A phenylalanine on a surface loop of GrlR, a bacterial negative regulator of type III secretion, offers its ring to the 114-residue nanobody studied here. Every structure and outcome that follows is a prediction, with no binding measurement behind it.

Target: MREGLYKVQFRTQLGDGAGVFVLCDGRILGGDSIMYFTGAYNDKDGQFTADVHAIRHTASPNNFSVFGADDIHVHLSGTTVGDSGQVIGKADEAPKVDFQAIFSRVADL

Starting binder: QVQLVESGGGLVQAEGSLRLSCLVSGDIDDTYIMGWYRQAPGKQREFVARIDLTDSTYYADSVRGRFTISKDNSKKTLYLQMGSLQPEDTAVYYCRLIASGSYWGQGTQVTVSS

Modelled complex:
Amino acid sequence: MREGLYKVQFRTQLGDGAGVFVLCDGRILGGDSIMYFTGAYNDKDGQFTADVHAIRHTASPNNFSVFGADDIHVHLSGTTVGDSGQVIGKADEAPKVDFQAIFSRVADL
Amino acid sequence: QVQLVESGGGLVQAEGSLRLSCLVSGDIDDTYIMGWYRQAPGKQREFVARIDLTDSTYYADSVRGRFTISKDNSKKTLYLQMGSLQPEDTAVYYCRLIASGSYWGQGTQVTVSS
């Protein structure tokens, strides 16, 4: 998985959304219109994993995280091919939420 | 199919109290969040209170300290305990449930007289 800027599209039982993130030096950093996230990733032989901490960045009472909570720890796993990937995820604070996402590279660092 | 039915509204004097209820019926998974919104005549619908999936509660500044949101999962019912009511709290109050879609109740009128 090349370092770079990525776009992501994601979905749970609570809705869908889109965002951007950076992969750089084993770190994953990104966000969407509601949440930002920071964490670490590993990509080995097309096996992608990440652990991210997602926190609400904007007080918007009509907009909700797809996880239904404002401070969560998400564990992601999935596969990558070239500059694209797909993952499933679980949040420690909302274990009933089924997260899925697809992502692809949109720019160099 | 999910249906939300609010009840408990009515006419109350200023400084009074009311308890709103929202009964959830229909076939739905346990993964949802719920909240209360209100709309006064000629105004946009505004957020009042929410319970998230971690059971954390959130309130609009205008009601914090006076209103309490709670739920009873065994009765599939969301509550809003409203205290220290003022004429400015007069509105139609709506229950909202967010899951794979967004669902609204029909609303219940709360009227606070001075």
């Amino acid at each position: 998985m090349r370092e770079g800027l990525y776009k992501v599209q994601f979905r749970t039982q609570l809705g869908d959304g889109a965002g951007v993130f950076v992969l750089c030096d084993g770190r994953i950093l990104g966000g969407d219109s509601i949440m930002y996230f920071t964490g670490a990733y590993n990509d080995k032989d097309g096996q992608f994993t990440a652990d991210v901490h997602a926190i609400r960045h904007t007080a918007s009472p009509n907009n909700f995280s797809v996880f239904g909570a404002d401070d969560i720890h998400v564990h992601l796993s999935g596969t990558t091919v070239g500059d694209s990937g797909q993952v499933i995820g679980k949040a420690d604070e909302a274990p009933k939420v089924d997260f899925q996402a697809i992502f692809s590279r949109v720019a160099d660092l | 199919q999910v249906q939300l039915v609010e009840s408990g509204g009515g006419l109350v004097q200023a400084e009074g109290s009311l308890r709103l209820s929202c009964l959830v019926s229909g076939d739905i998974d346990d993964t949802y969040i719920m909240g209360w919104y209100r709309q006064a005549p000629g105004k946009q619908r505004e957020f009042v209170a929410r319970i998230d999936l971690t059971d954390s509660t959130y309130y609009a500044d205008s009601v914090r300290g006076r209103f309490t949101i709670s739920k009873d999962n065994s009765k599939k019912t969301l509550y809003l305990q409203m205290g220290s009511l003022q004429p400015e709290d007069t509105a139609v109050y709506y229950c909202r449930l967010i899951a794979s879609g967004s669902y609204w109740g029909q609303g219940t009128q709360v009227t606070v007289s001075s």

Residues are numbered sequentially along each chain, not by an antibody scheme. All edits are to the binder. Each variant is built from and compared with the reference, the best design so far.

Q: What follows from Ile33→Phe in CDR1 and Arg50→Met in CDR2?

A: The pair is expected to hurt greatly. Both original residues touch target Phe64, and Arg50 forms a salt bridge with target Asp70. The variant has no reliable placement, perhaps because of added bulk or lost charge.

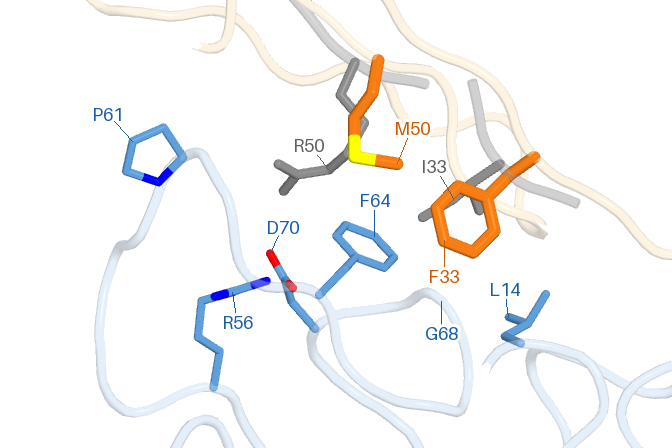
Ile33→Phe and Arg50→Met near target Phe64 and Asp70, with old side chains gray, new ones orange and target residues blue. Throughout, dashed lines are the polar contacts of just the one model drawn; the text counts only contacts that most of the models share.

Q: How do Thr31→Val in CDR1 and Ser56→Lys in CDR2 fare?

A: This variant is superior by the score and becomes the reference. Thr31 rests against target Gln13, while Val31 also reaches Leu14, Lys96 and Val97. Trading a hydroxyl for a methyl plausibly suits these carbon-rich side chains. Position 56 has no consistent contact either way, though its contribution cannot be excluded.

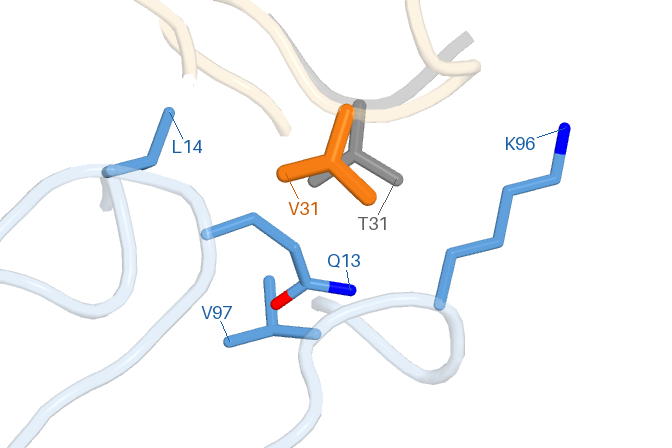
Thr31→Val beside target Gln13, Leu14, Lys96 and Val97.

Q: What about Ile33→Met with Ala99→Ser in CDR3?

A: Binding is far less likely, by the model. Ile33 meets target Phe64 and Ala99 grazes target Gln13 and Leu14, but the variant's placement is too uncertain to reveal a cause.

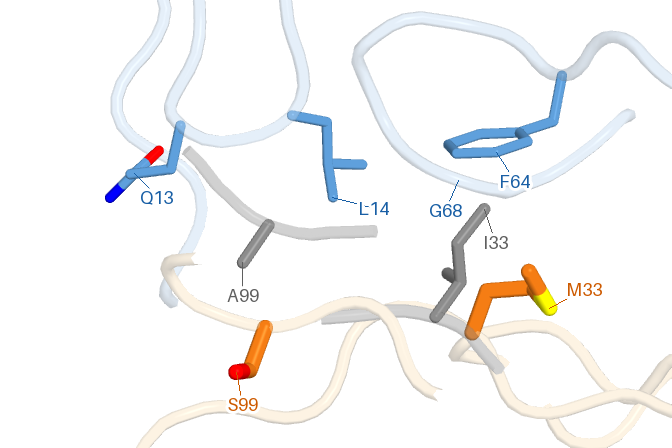
Ile33→Met and Ala99→Ser with target Gln13, Leu14 and Phe64.

Q: Does Ile98→Val in CDR3 matter?

A: The score is about level, and Ile98 stays. Both side chains lie against target Phe64, so that contact apparently tolerates one carbon fewer.

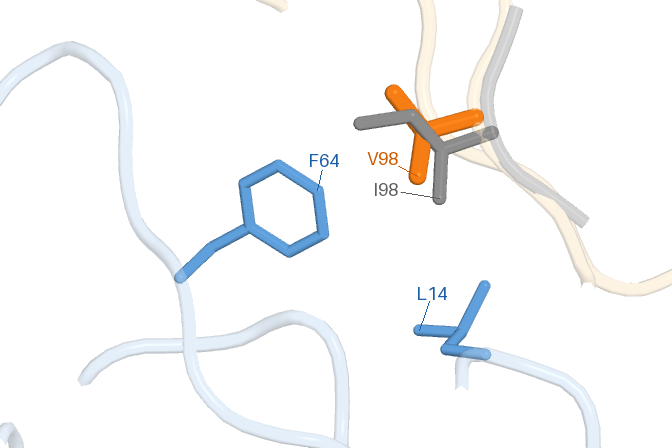
Ile98→Val beside target Leu14 and Phe64.

Q: What do Thr54→Ser in CDR2 and Ser100→Tyr in CDR3 do?

A: They are expected to help, and both are kept. Position 54 stays against target Glu93. Ser100 only brushes target Gln13, whereas Tyr100 lies on target Gly15 and hydrogen-bonds to Asp16, suggesting that its reach is useful. Elsewhere, binder Ile33 gains target Gly68, and binder Val31 loses target Val97.

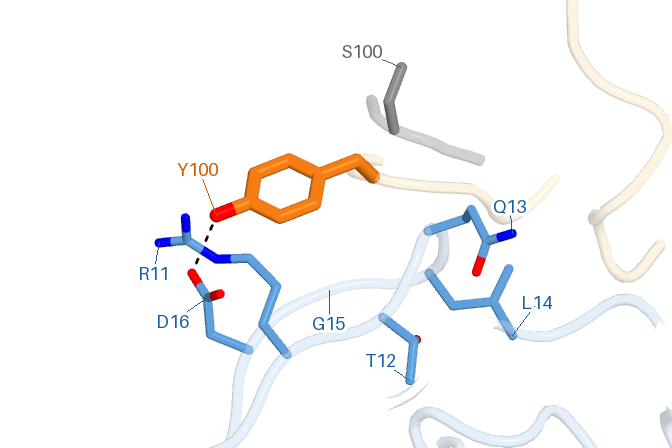
Ser100→Tyr along target residues Arg11 to Asp16.

Q: How does the combination of Asp29→Leu, Ile33→Met, Leu53→Met and Ser54→Thr compare?

A: It is more likely to bind, by the model, and becomes the reference. In CDR2, Met53 keeps the backbone hydrogen bond and packing with target Gly68 and adds Leu14, a plausible gain from a longer, flexible nonpolar chain. Met33 retains target Leu14, Phe64 and Gly68, so methionine is acceptable there in this setting.

Thr54 still meets target Glu93, and CDR1 position 29 loses its faint touch on target Gln13. Binder Arg50 gains a hydrogen bond to the target Pro61 backbone, binder Asp52 shifts from target Ala69 to Gly68, and binder Asp30 loses its salt bridge with target Lys96. No single edit can take the credit.

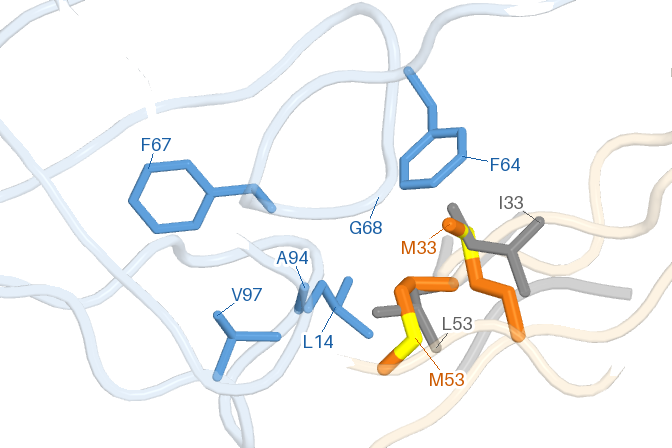
Leu53→Met and Ile33→Met near target Leu14, Phe64 and Gly68.

Q: What comes of Asp52→Asn, Met53→Asn, Tyr58→Trp and Ile98→Met?

A: The result is far inferior by the score. The original residues together cover target Leu14, Phe64, Gly68 and Asp70, which hydrogen-bonds with binder Tyr58. No dependable complex emerges. A polar residue at 53 may suit that surface poorly, but any of the edits could contribute.

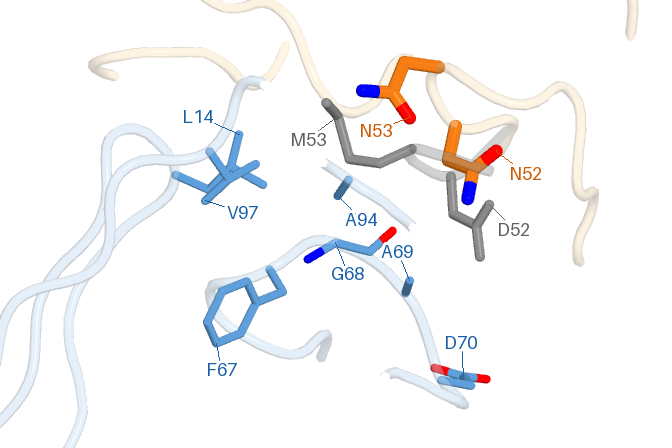
Met53→Asn and Asp52→Asn, overlaid on the reference pose, near target Leu14, Gly68 and Asp70.

Q: And Thr54→Ser with Tyr100→Glu?

A: These are expected to hurt badly. Ser54 hydrogen-bonds to the target Glu93 backbone, but Glu100 keeps none of tyrosine's contacts with target Arg11, Gln13, Gly15 and Asp16. Binder Asp52 also leaves target Gly68. Since Ser54 appears in an earlier improvement, suspicion falls on glutamate, which lacks the ring and may be repelled by target Asp16.

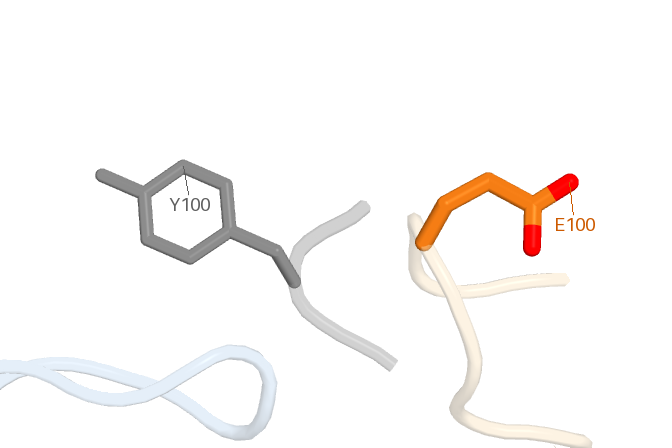
Tyr100→Glu, with the old binder overlaid on the new pose.

Q: Where do Tyr32→Phe, Asp52→Tyr, Thr54→Pro and Ala99→Glu lead?

A: By the model, this variant is much less likely to bind. Asp52 and Thr54 sit against target Gly68 and Glu93, while the other two only skim the target. The variant cannot be placed with confidence. Crowding at 52 or proline's constraint on CDR2 could be responsible.

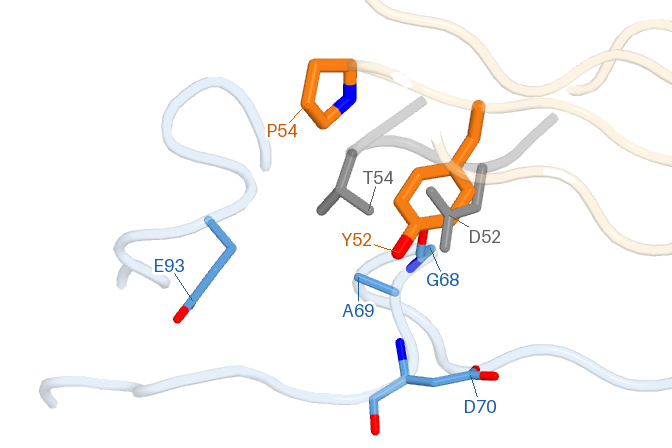
Asp52→Tyr and Thr54→Pro, overlaid on the reference pose, near target Gly68 and Glu93.

Q: What does Ala99→Glu do alone?

A: It is inferior by the score. Position 99 still grazes target Gln13 but no longer Leu14, and binder Tyr100 loses target Gly15 and Asp16. A negative charge may be unwelcome here.

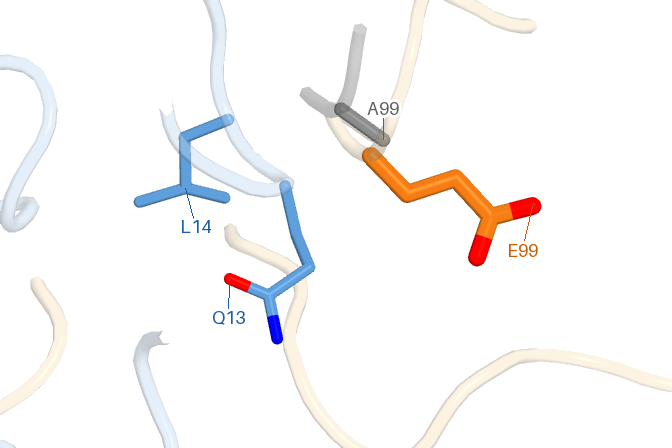
Ala99→Glu beside target Gln13 and Leu14.

Q: How do Met53→Ser, Thr54→Asn, Tyr58→His and Arg96→Ile perform?

A: Together they are expected to hurt severely. The first three positions originally engage target Leu14, Gly68, Glu93 and Asp70, and Arg96 skims target Phe64. No convincing arrangement remains. Shorter side chains at 53 and 58 may fail to reach their partners.

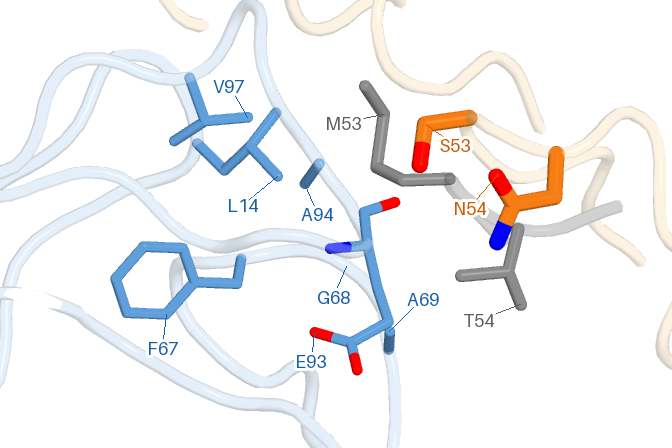
Met53→Ser and Thr54→Asn near target Leu14, Gly68 and Glu93.

Q: What is the effect of Val31→Asp, Asp52→Lys, Ile98→Val and Tyr100→His?

A: The variant is greatly inferior by the score. Reference contacts with target Gln13, Leu14, Phe64 and Gly68 give way to an uncertain placement. Val98 is neutral on its own earlier, which points toward the other edits, such as the charge that Asp31 brings beside target Leu14.

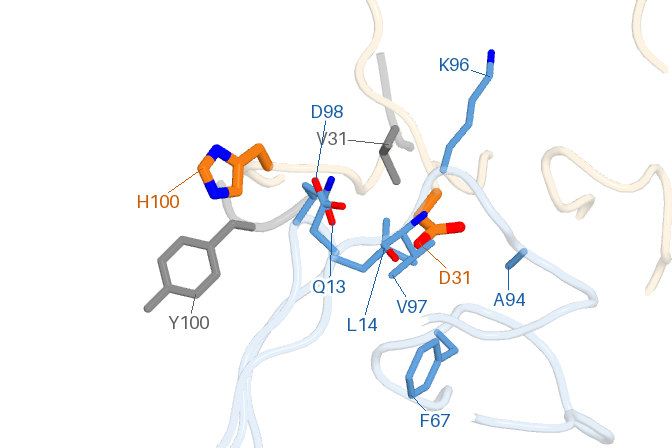
Tyr100→His and Val31→Asp, overlaid on the reference pose, near target Gln13, Leu14 and Lys96.

Q: What happens with Asp52→Phe and Met53→Leu?

A: Modelled binding becomes far less likely. Both original residues lie against target Gly68, and the variant finds no trustworthy fit. Leu53 serves in earlier references, so the bulky ring at 52 is the likelier cause.

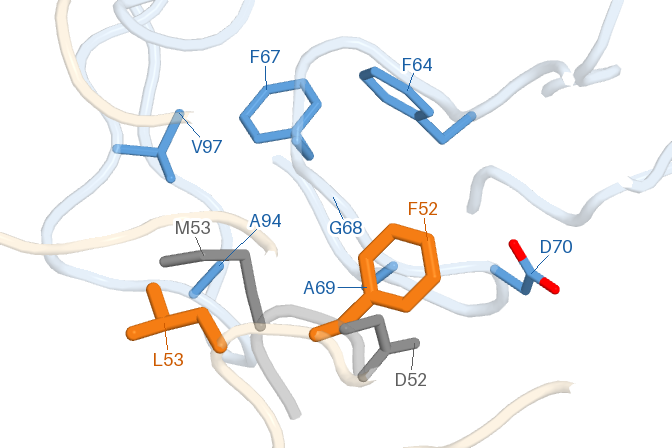
Met53→Leu and Asp52→Phe, overlaid on the reference pose, near target Phe64, Gly68 and Asp70.

Q: How does Tyr100→Gln fare by itself?

A: It is expected to hurt a great deal. Tyrosine hydrogen-bonds to target Arg11 and Asp16 and covers Gly15, whereas glutamine leaves the complex ill-defined. Glutamine can also form hydrogen bonds, so the ring's shape and reach probably matter.

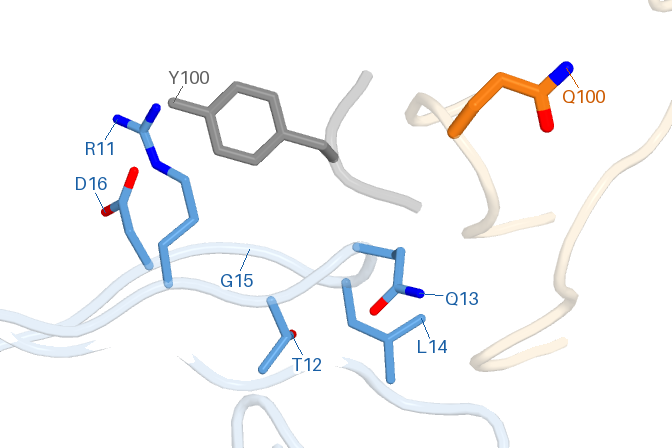
Tyr100→Gln, overlaid on the reference pose, along target Arg11 to Asp16.

Q: What about Arg50→Ile with Ala99→Thr?

A: This pair is inferior by the score. Ile50 keeps target Phe64 and removes a like-charge approach to target Arg56, but loses the hydrogen bond to the Pro61 backbone. Thr99 grazes target Gln13, and binder Tyr100 trades target Gly15 and Asp16 for packing against Gln13. Arginine's hydrogen bond may be worth its charge penalty, though neither edit is isolated.

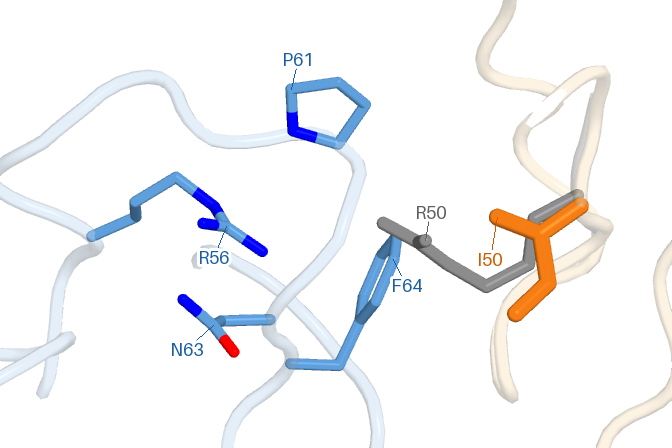
Arg50→Ile among target Arg56, Pro61, Asn63 and Phe64.

Q: What does Ala99→Asn do?

A: It is expected to help, and it joins the reference. Asn99 itself only grazes target Gln13, so the benefit is probably indirect: binder Arg50 gains a hydrogen bond to the target Asn63 backbone, and binder Ile98 reaches target Leu14. Binder Tyr100 again trades target Gly15 and Asp16 for Gln13, so losing those two contacts cannot alone explain the Glu99 and Thr99 results.

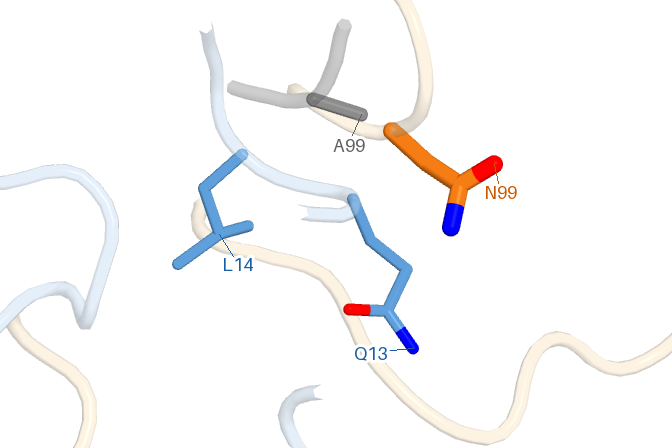
Ala99→Asn beside target Gln13 and Leu14.

Q: How do Tyr32→Trp and Tyr100→Asn compare with the reference?

A: They make binding much less likely, by the model. Either ring at 32 merely brushes target Leu14. Asn100 keeps the backbone hydrogen bond with target Gln13 but loses the packing, again suggesting a need for tyrosine's ring. Binder Leu29, Tyr37 and Arg96 gain contacts, while Arg50 loses target Asn63 and Asp52 loses target Gly68.

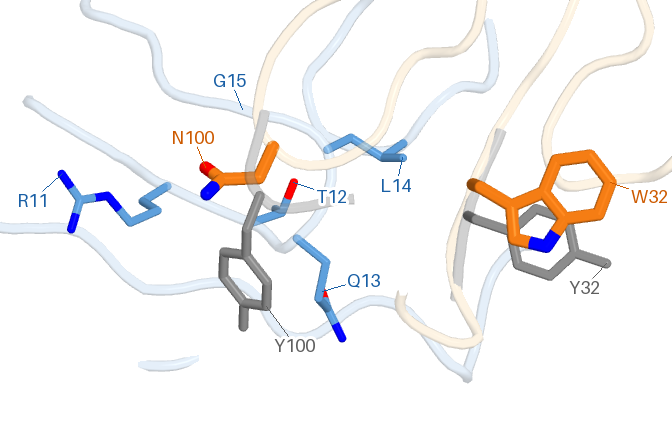
Tyr100→Asn and Tyr32→Trp near target Gln13, Leu14 and Gly15.

The best design overall is the Ala99→Asn variant, far superior to the start by the score and with a confidently predicted interface. It also carries Asp29→Leu, Thr31→Val, Ile33→Met, Leu53→Met, Ser56→Lys and Ser100→Tyr.

Final binder: QVQLVESGGGLVQAEGSLRLSCLVSGDILDVYMMGWYRQAPGKQREFVARIDMTDKTYYADSVRGRFTISKDNSKKTLYLQMGSLQPEDTAVYYCRLINYGSYWGQGTQVTVSS

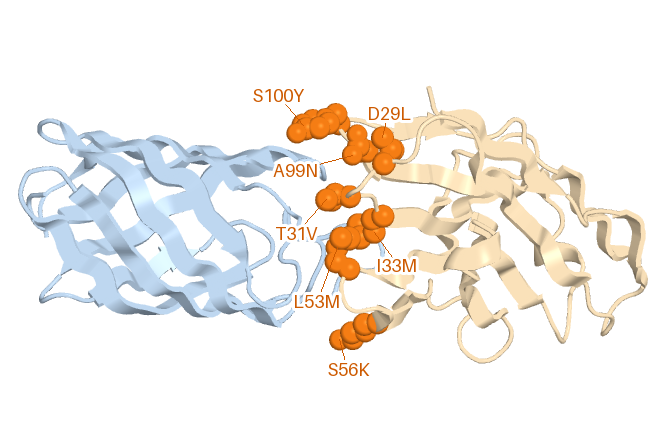
The final complex, with the target pale blue, the binder pale orange and side chains that differ from the start as orange spheres.

The predictions favor nonpolar side chains over target Leu14, Phe64 and Gly68, supplied by binder Val31, Met33, Met53 and Ile98, with framework Phe47 against target Pro61 and Asn62. Polar contacts complete the interface. Binder Arg50 hydrogen-bonds to the backbone of target Pro61 and Asn63, while target Asp70 takes a salt bridge from binder Lys56 and a hydrogen bond from binder Tyr58.

In CDR3, the model prefers asparagine at 99 and tyrosine at 100, lying against target Gln13. The clearest things to avoid are a polar side chain without a ring at 100 and glutamate at 99. Combined edits also argue, less firmly, against bulk at 52, charge at 31, short polar residues at 53 and removing the arginine at 50.